# Substitutions in a nanobody directed against serine acetyltransferase

The nanobody covered a patch of short strands and adjoining loops on serine acetyltransferase from Pseudomonadota, an enzyme of cysteine biosynthesis. All structures and effects on binding were predicted computationally, and none was measured.

Target sequence: MAFMFLRETIQTYRERDPAARSSLEVLLCYPGVHAVLWHKLSHALWQSGFILLGRFSSHIARWLTGIEIHPAARLGRRLVIDHGMGVVIGETAEIGDDCYLYHQVTLGVARTMGGKRHPTIGNNVIIGAGAKVLGPITVGDNARIGSNAVVVDPVPADTTVVGIPARPVDRKVPSRKPRFDPYGMPCDDSLDPLLRDLEGLRAELTEVEARIGRLAAAQTERETARRETSESDQQMSPSK

Starting nanobody sequence: EVQLVESGGGLVQAGGSLRLSCVASGITVEESLLAWYRQPPGNERDWVATIWQDWTMYADSVKGRFTVSRDNAKNTLYLQMNSLEPEDTATYYCWDLIDKIWGQGTLVTVSS

Co-folded model of the target and the binder:
């Protein structure tokens, strides 16, 4: 039902954004809300065979919100697009329920191809600002994608990935509902964002320690990390 | 087959500029996710810059000094390096993140 979807969406933003003061403020001032609601129209047009009208409807929404969602994209319930500017969600993208996308996030292609070529995002996934999730890969439930990560390989459930290219950290993030923290208004005793940052840093440190542990055996060998690049020559590329 | 060939490295004084080139074959740089990495002597490879379509991103250590770009007609990726510092001394590699292919590298030495 359209009214129930609208109410659920507004309530989700109010619950997840401490700066939200009223339902009317969320309805009028939150471009993520506008984009998601408008997408229901664009998607309905697309699914009914009105392809050009669907595309045009989504173009208007992009102009109004700064958020580009292809009319064919499938969006789950309670999707939060925080700040929203520069978000791009491609034609074959699928997003589960309870996901949270920051600004400048791209769900795009890795290579030009027909058919399914955009990511499938599970439930309760958080995608940090500026992250690029590219190709027909699956991001499992409860995954966390670090800001500015470039994700080109599948992400298992309950896994945090960071960096370029994105790689898993060694410890799973505990399963918790995401919370909004106000930009520019840090919470005095909010431990959730700091805890996530600390868990991310600790996971990166563990990865660095593991790499150091391999240093005596692997880093002095030319073949461990760079073996396919330097050992095989550039002319040996066809040996696949 | 995919090949990436870097060139343009050399010796340069601190504060100088250098432009690296990475000529691709077997892929189209316009449609590719490409990056520059560098390996300082005795250290691991560090990410420098990434380009994908019109999107670019830089490591904090090079932001404002380095610019990544491409020439689609020549199928070539570039790294313009300005205000070079001795800490920028490294072997620079271009890398295809999707096909996971490295070039052979080009050495940049920045003297004080």
């Amino acid at each position: 039902m359209a009214f129930m979807f609208l109410r659920e969406t507004i309530q989700t933003y109010r619950e997840r954004d401490p700066a939200a003061r009223s339902s009317l403020e969320v309805l009028l001032c939150y471009p993520g809300v506008h984009a998601v609601l408008w997408h229901k129209l664009s998607h309905a047009l697309w699914q009914s065979g009105f392809i050009l009208l669907g595309r045009f409807s989504s173009h208007i929404a992009r102009w109004l919100t700064g958020i580009e969602i292809h009319p064919a994209a499938r969006l789950g319930r309670r999707l939060v697009i925080d700040h929203g500017m520069g978000v791009v969600i491609g034609e074959t993208a699928e997003i589960g329920d309870d996901c949270y996308l920051y600004h400048q996030v791209t769900l795009g292609v890795a290579r030009t191809m027909g058919g399914k070529r955009h990511p499938t995002i599970g439930n309760n996934v958080i995608i940090g600002a500026g992250a690029k999730v590219l190709g027909p890969i699956t991001v499992g439930d409860n995954a966390r994608i670090g800001s500015n990560a470039v994700v080109v390989d599948p992400v298992p459930a309950d896994t945090t990935v960071v960096g370029i290219p994105a790689r898993p950290v060694d410890r799973k993030v505990p399963s918790r509902k995401p919370r909004f923290d106000p930009y520019g208004m840090p919470c005095d005793d909010s431990l959730d964002p700091l805890l996530r940052d600390l868990e991310g840093l600790r996971a990166e440190l563990t990865e660095v320690e593991a790499r150091i542990g391999r240093l005596a055996a692997a880093q002095t060998e030319r073949e461990t990390a760079r073996r396919e690049t330097s050992e095989s020559d550039q002319q040996m590329s066809p040996s696949k | 087959e995919v090949q990436l060939v870097e060139s343009g490295g050399g010796l340069v004084q601190a504060g100088g500029s250098l432009r690296l080139s990475c000529v691709a074959s077997g892929i189209t740089v316009e449609e590719s996710l490409l990056a520059w990495y560098r390996q300082p002597p005795g250290n691991e490879r560090d990410w420098v810059a990434t380009i994908w379509q019109d999107w670019t991103m830089y490591a904090d250590s090079v932001k404002g000094r380095f610019t990544v770009s491409r020439d689609n007609a020549k199928n070539t990726l570039y790294l313009q390096m300005n205000s070079l510092e001795p800490e920028d001394t490294a072997t620079y590699y271009c890398w295809d993140l999707i096909d996971k292919i490295w070039g052979q590298g080009t050495l940049v030495t920045v003297s004080s």

Numbering ran sequentially along each chain, without an antibody scheme. Every residue cited up to position 100 belongs to the nanobody, and every higher one to the target.

Initially, L33 in CDR1 lay against target V150. In CDR2, W52 covered target T106 and L134, W55 met K132 and V150, and M57 met N148. Framework Y37 hydrogen-bonded to the backbone of target I164, on which W47 also rested. In CDR3, I98 contacted target A110, R111 and V152, while D99 and K100 formed salt bridges with R111 and D153, respectively. Each variant was built from and compared with the best design so far, termed the reference.

## 1. E31→D/L33→V

E31→D/L33→V improved predicted target engagement relative to the starting design. E31 had only grazed target A110 and T112, whereas the shorter D31 settled against R111 and T112, with a backbone hydrogen bond to R111 and hydrogen bonds to the backbone and side chain of T112. V33 largely gave up the contact of L33 with V150. Elsewhere, T50 reached target I164, W52 reached K132, and D96 paired with R111. Shorter side chains may have let CDR1 fit more closely, although their contributions were not separated. Both substitutions were carried forward.

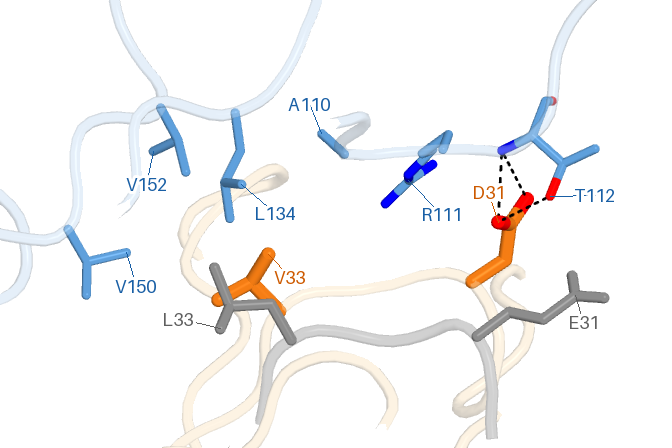
E31→D/L33→V near target R111, T112 and V150, with old side chains in gray, new ones in orange and target residues in blue. Only one of the repeated predictions is pictured each time, with dashes for its possible hydrogen bonds; the text goes by what most predictions agree on, which may be fewer bonds.

## 2. S32→R/L97→F

Predicted binding after S32→R/L97→F was reduced. In CDR1, the lightly engaged S32 became a positive charge close to target R111. In CDR3, F97 added V152 and I164 to the contacts that L97 had made with V150 and P165. The pose shifted, D31 lost two hydrogen bonds, and T50 left I164. Repulsion between the arginines plausibly outweighed the added packing.

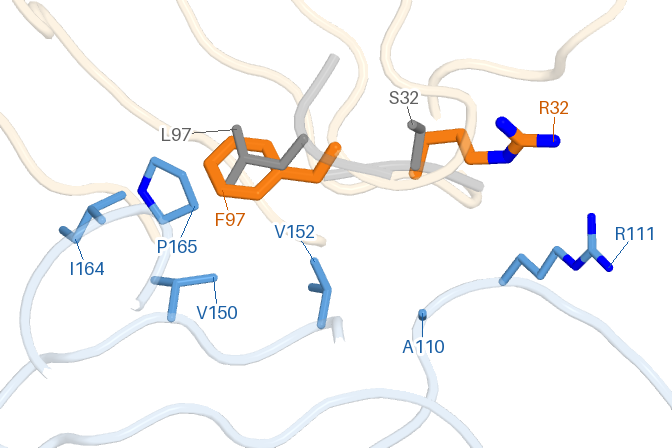
S32→R/L97→F with target R111, V150, V152, I164 and P165.

## 3. D31→Y/W52→L

For D31→Y/W52→L, computed binding was much lower. D31 had hydrogen-bonded to target R111 and T112, and W52 had spanned T106, G108, K132 and L134 while bonding to the V109 backbone. The variant could not be placed reliably, so its contacts were unknown. Leucine lacks the breadth and hydrogen-bond donor of tryptophan, and tyrosine may have been too large for the aspartate's site.

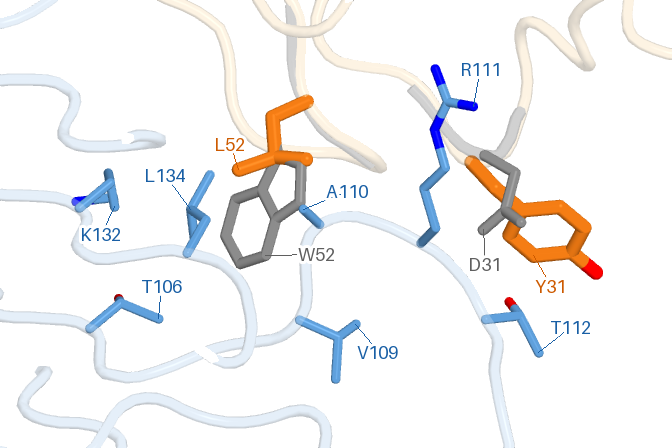
D31→Y/W52→L laid onto the reference pose, near target T106, V109, R111, T112 and L134.

## 4. I27→E/D96→Q

Versus the reference, I27→E/D96→Q was predicted to be the weaker binder. E27 in CDR1 formed a salt bridge with target R111, which I27 had only brushed. Q96 in CDR3 lost the aspartate's bridge to that arginine and found no stable partner, and D31 lost two hydrogen bonds. An acid at position 27 apparently did not make up for these losses.

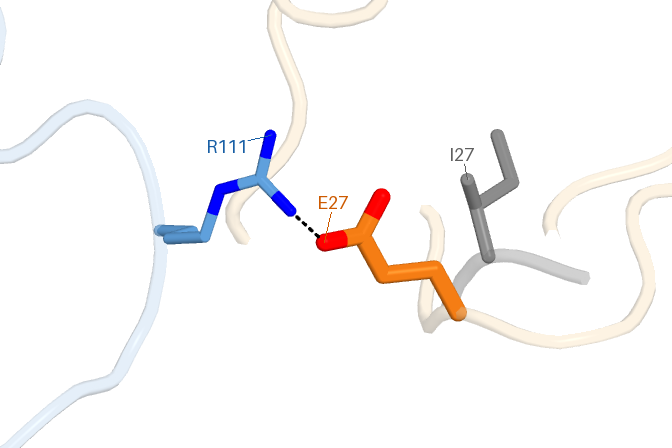
I27→E beside target R111.

## 5. T50→F/L97→F

T50→F/L97→F registered as a predicted affinity gain. Position 50 in CDR2 exchanged target I164 for V150, while F97 again extended the leucine's contacts to cover V150, V152, I164 and P165. V33 gained A110 and L134. In return, D31 lost its backbone bond to R111, D96 lost its salt bridge, and W55 left V150. Fuller burial of the nonpolar patch probably compensated, which also pointed to R32 as the liability in variant 2. This design became the reference.

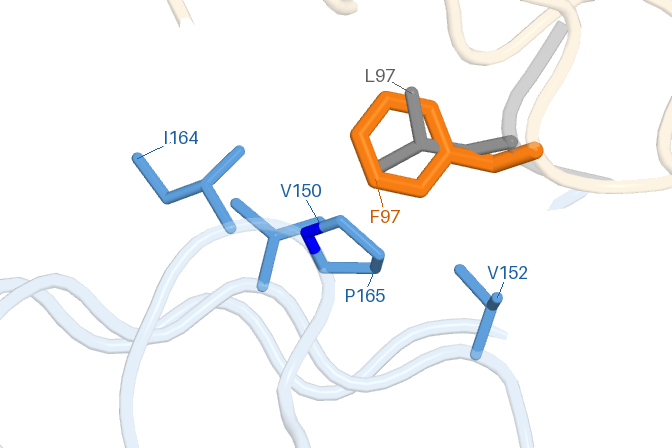
L97→F among target V150, V152, I164 and P165, with the previous binder laid onto the new pose.

## 6. D31→E/Q53→T

In the model, D31→E/Q53→T greatly weakened the interface. E31 merely skimmed target A110, R111 and T112, without the two hydrogen bonds from D31 to T112. In CDR2, T53 lost the faint contact of Q53 with V109. Because glutamate preserved the charge, side-chain length seemed important at position 31, although T53 could have contributed.

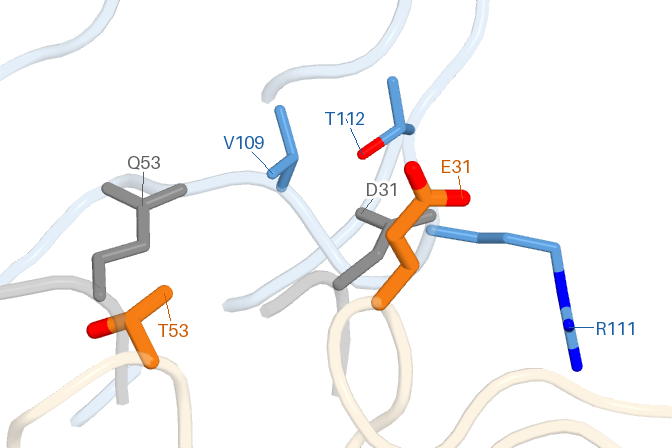
D31→E/Q53→T near target V109, R111 and T112.

## 7. F50→M/F97→Q

F50→M/F97→Q sharply reduced predicted engagement relative to the reference. M50 kept the contact with target V150. Q97 retained V152 and P165 and hydrogen-bonded to the V150 backbone, but no longer packed against V150 or I164, and V33 left L134. A polar amide was probably a poor replacement for a ring on this hydrophobic surface, even with a new hydrogen bond.

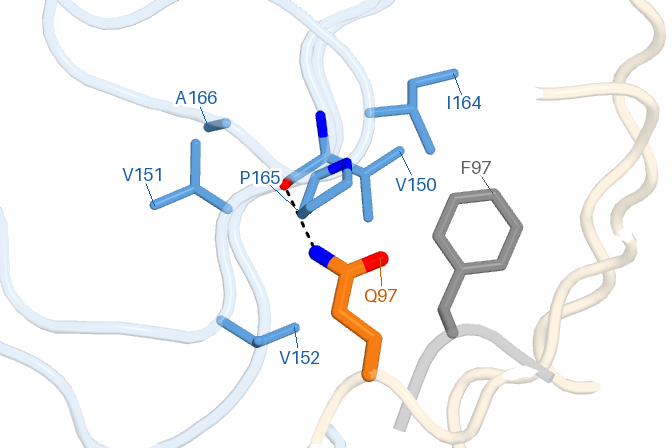
F97→Q among target V150, V152, I164 and P165.

## 8. F50→T/M57→K

Modelled binding after F50→T/M57→K was reduced. T50 gave up target V150 and only brushed I164, while position 57 moved from N148 to I164. The pose shifted, with W55 regaining V150 but V33 losing L134 and W52 losing G108. The result was consistent with a preference for hydrophobic bulk at position 50, though a charge beside I164 may also have been costly.

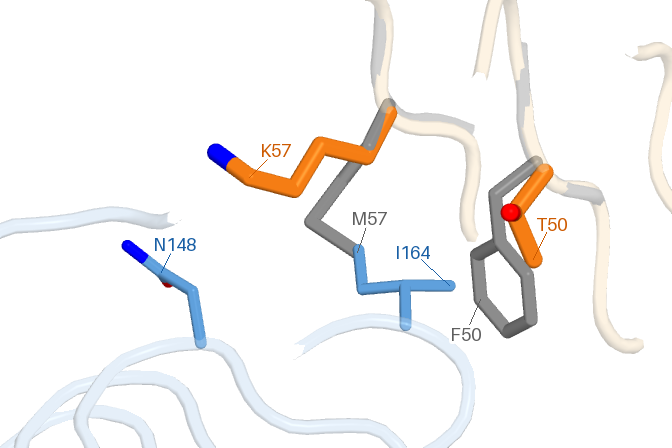
F50→T/M57→K near target N148 and I164, with the previous binder laid onto the new pose.

## 9. W52→M/I98→D

For W52→M/I98→D, expected binding was far lower. No dependable pose emerged. Methionine could not reproduce the flat ring that had covered target T106, G108, K132 and L134, and aspartate removed the nonpolar side chain lying against A110 and R111. Either loss could have been responsible.

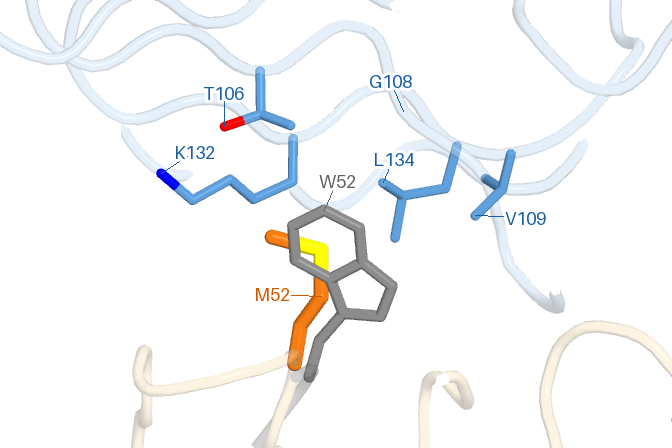
W52→M with target T106, G108, V109, K132 and L134.

## 10. D31→H/D99→Q

Compared with the reference, D31→H/D99→Q was the weaker predicted binder. H31 kept one hydrogen bond to target T112 but lost the aspartate's packing and its bond to the T112 backbone. Q99 retained only a glancing contact with R111 in place of a salt bridge. Although I98 gained V152, removing two acids around the arginine probably cost more.

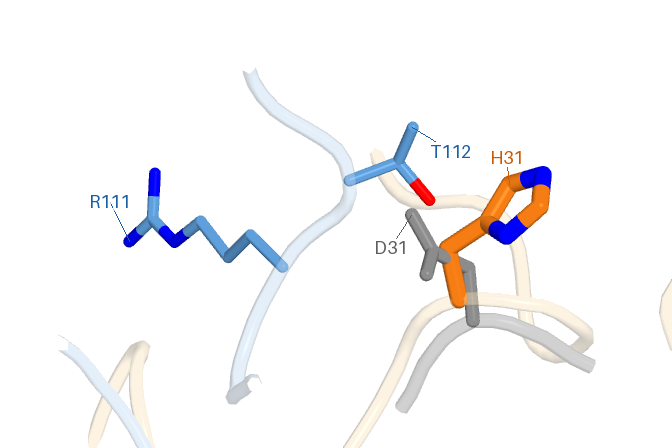
D31→H beside target R111 and T112.

## 11. F97→V/I98→D

F97→V/I98→D registered as a large predicted affinity loss. The two CDR3 residues had together spanned target A110, R111, V150, V152, I164 and P165, and their replacements could not be located with confidence. Shrinking one and charging the other presumably removed too much hydrophobic surface. As in variant 9, the nearby arginine did not rescue a design carrying D98.

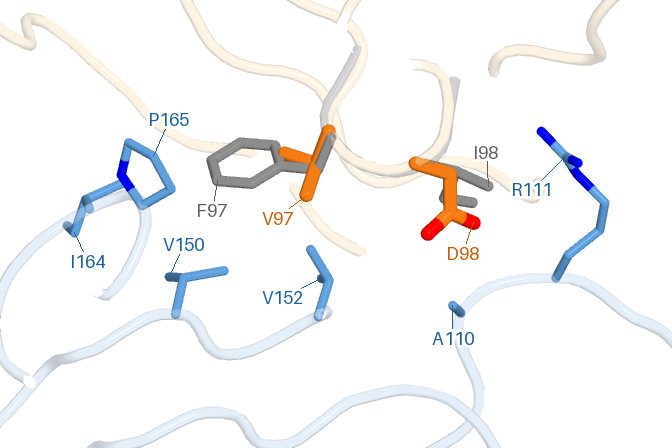
F97→V/I98→D laid onto the reference pose, near target A110, R111, V150, V152, I164 and P165.

## 12. D31→E/F97→D

Modelling indicated that D31→E/F97→D severely weakened the interface. The binding mode was unresolved. Glutamate had already failed to reproduce the bonds from D31 to target T112, and D97 would have brought a charge, costly to desolvate, onto the nonpolar patch that F97 had covered.

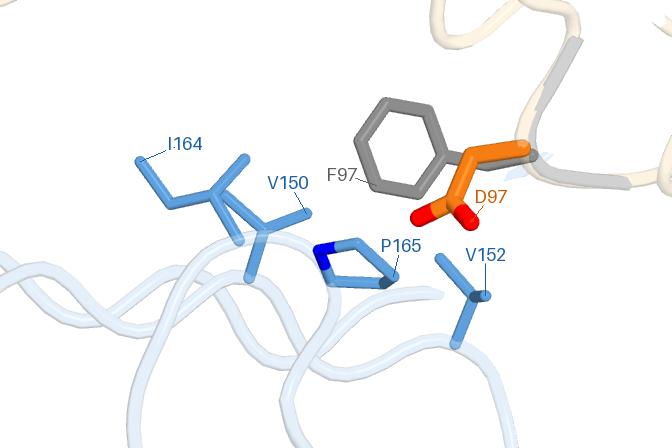
F97→D laid onto the reference pose, among target V150, V152, I164 and P165.

## 13. F97→R/K100→E

F97→R/K100→E strongly reduced computed target engagement. Without a trustworthy pose, the explanation rested on the earlier contacts. K100 had formed a salt bridge with target D153, which glutamate would be expected to repel. Arginine at position 97 offered bulk, but its charge was probably ill suited to V150, V152, I164 and P165.

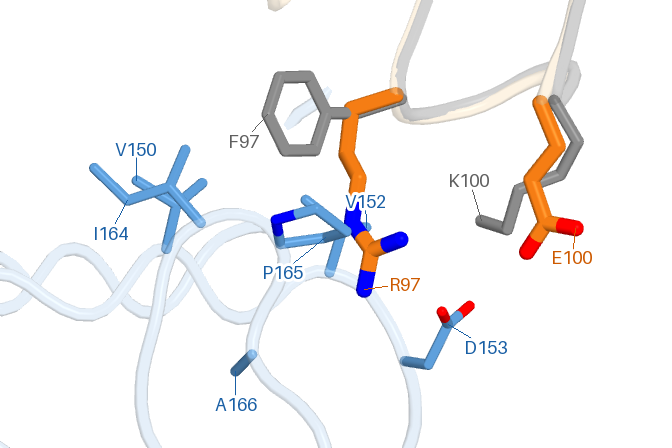
F97→R/K100→E laid onto the reference pose, near target V150, V152, D153, I164 and P165.

## 14. V33→W/I98→N

Predicted binding after V33→W/I98→N was greatly reduced. V33 had fitted against target A110 and L134, and I98 against A110 and R111, but the variant's placement was uncertain. Tryptophan may have overfilled the valine's space, while asparagine made a hydrophobic contact polar.

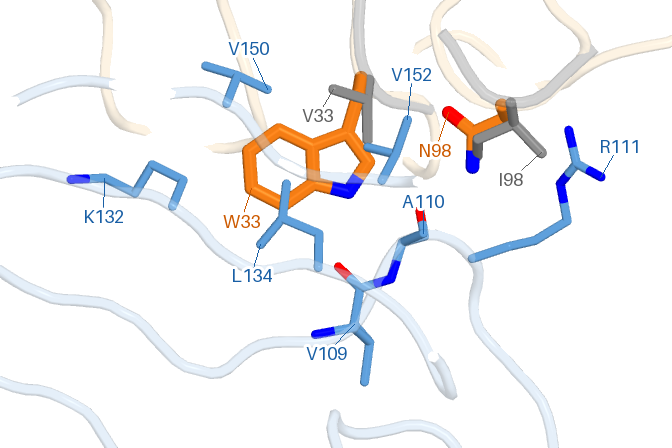
V33→W/I98→N laid onto the reference pose, near target A110, R111, L134 and V152.

## 15. D31→G/V33→L

For D31→G/V33→L, modelled binding was much lower. G31 lost both hydrogen bonds to target T112 and made only marginal contact with that loop. L33 kept L134 but lost A110, and the pose shifted. Losing both residues introduced in variant 1 supported their joint value without distinguishing between them.

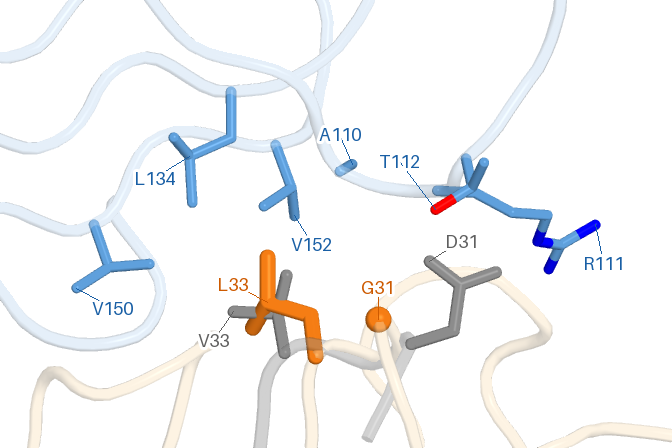
D31→G/V33→L with target A110, R111, T112 and L134.

## 16. F50→I/D96→E

Versus the reference, F50→I/D96→E was predicted to be the stronger binder. I50 preserved the contact with target V150, suggesting that a ring was unnecessary there. E96 formed a salt bridge with R111, which D96 had scarcely reached in the reference. I98 gained V152, while W52 lost K132. The longer acid offered a plausible explanation, although it was not tested alone. Both substitutions were retained.

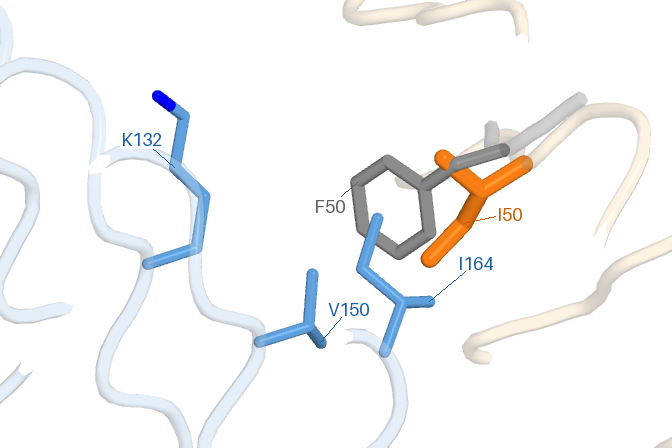
F50→I near target K132, V150 and I164.

## Best design and interface preferences

Variant 16 was the best design overall. It carried E31→D/L33→V/T50→I/D96→E/L97→F, had a confidently modelled interface, and was predicted to bind far better than the start.

Final sequence: EVQLVESGGGLVQAGGSLRLSCVASGITVEDSVLAWYRQPPGNERDWVAIIWQDWTMYADSVKGRFTVSRDNAKNTLYLQMNSLEPEDTATYYCWEFIDKIWGQGTLVTVSS

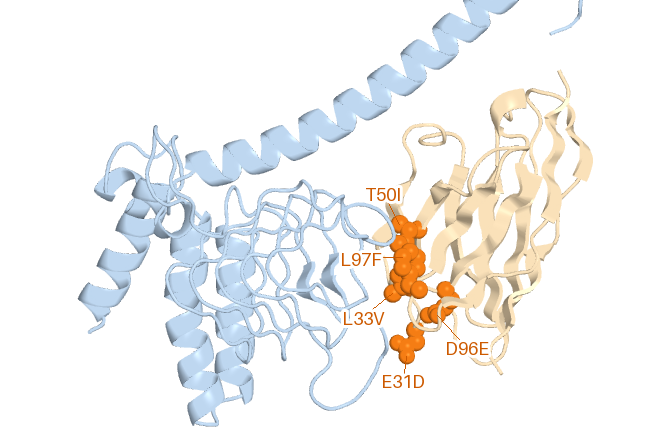
The whole final complex, with the target in pale blue, the nanobody in pale orange and side chains that differ from the start as orange spheres.

Because substitutions always came in pairs, preferences at single positions remained inferences. On the target patch formed by V150, V152, I164 and P165, the predictions favored hydrophobic coverage, with phenylalanine at nanobody position 97 and isoleucine or phenylalanine at 50. They also favored a compact valine at 33 against L134, tryptophan at 52 across T106, G108 and L134, and isoleucine at 98 against A110, R111 and V152.

Around target R111 and T112, the predictions favored acids of suitable reach: a short aspartate at 31 for hydrogen bonds to T112, and E96 and D99 for salt bridges to R111. K100 complemented target D153, while Y37, W47 and W55 supplied contacts but were never varied. Designs fared worse in prediction when they carried a positive charge at 32, a small, polar or charged residue at 97, a polar residue at 98, added bulk at 33, or a replacement for D31 or W52.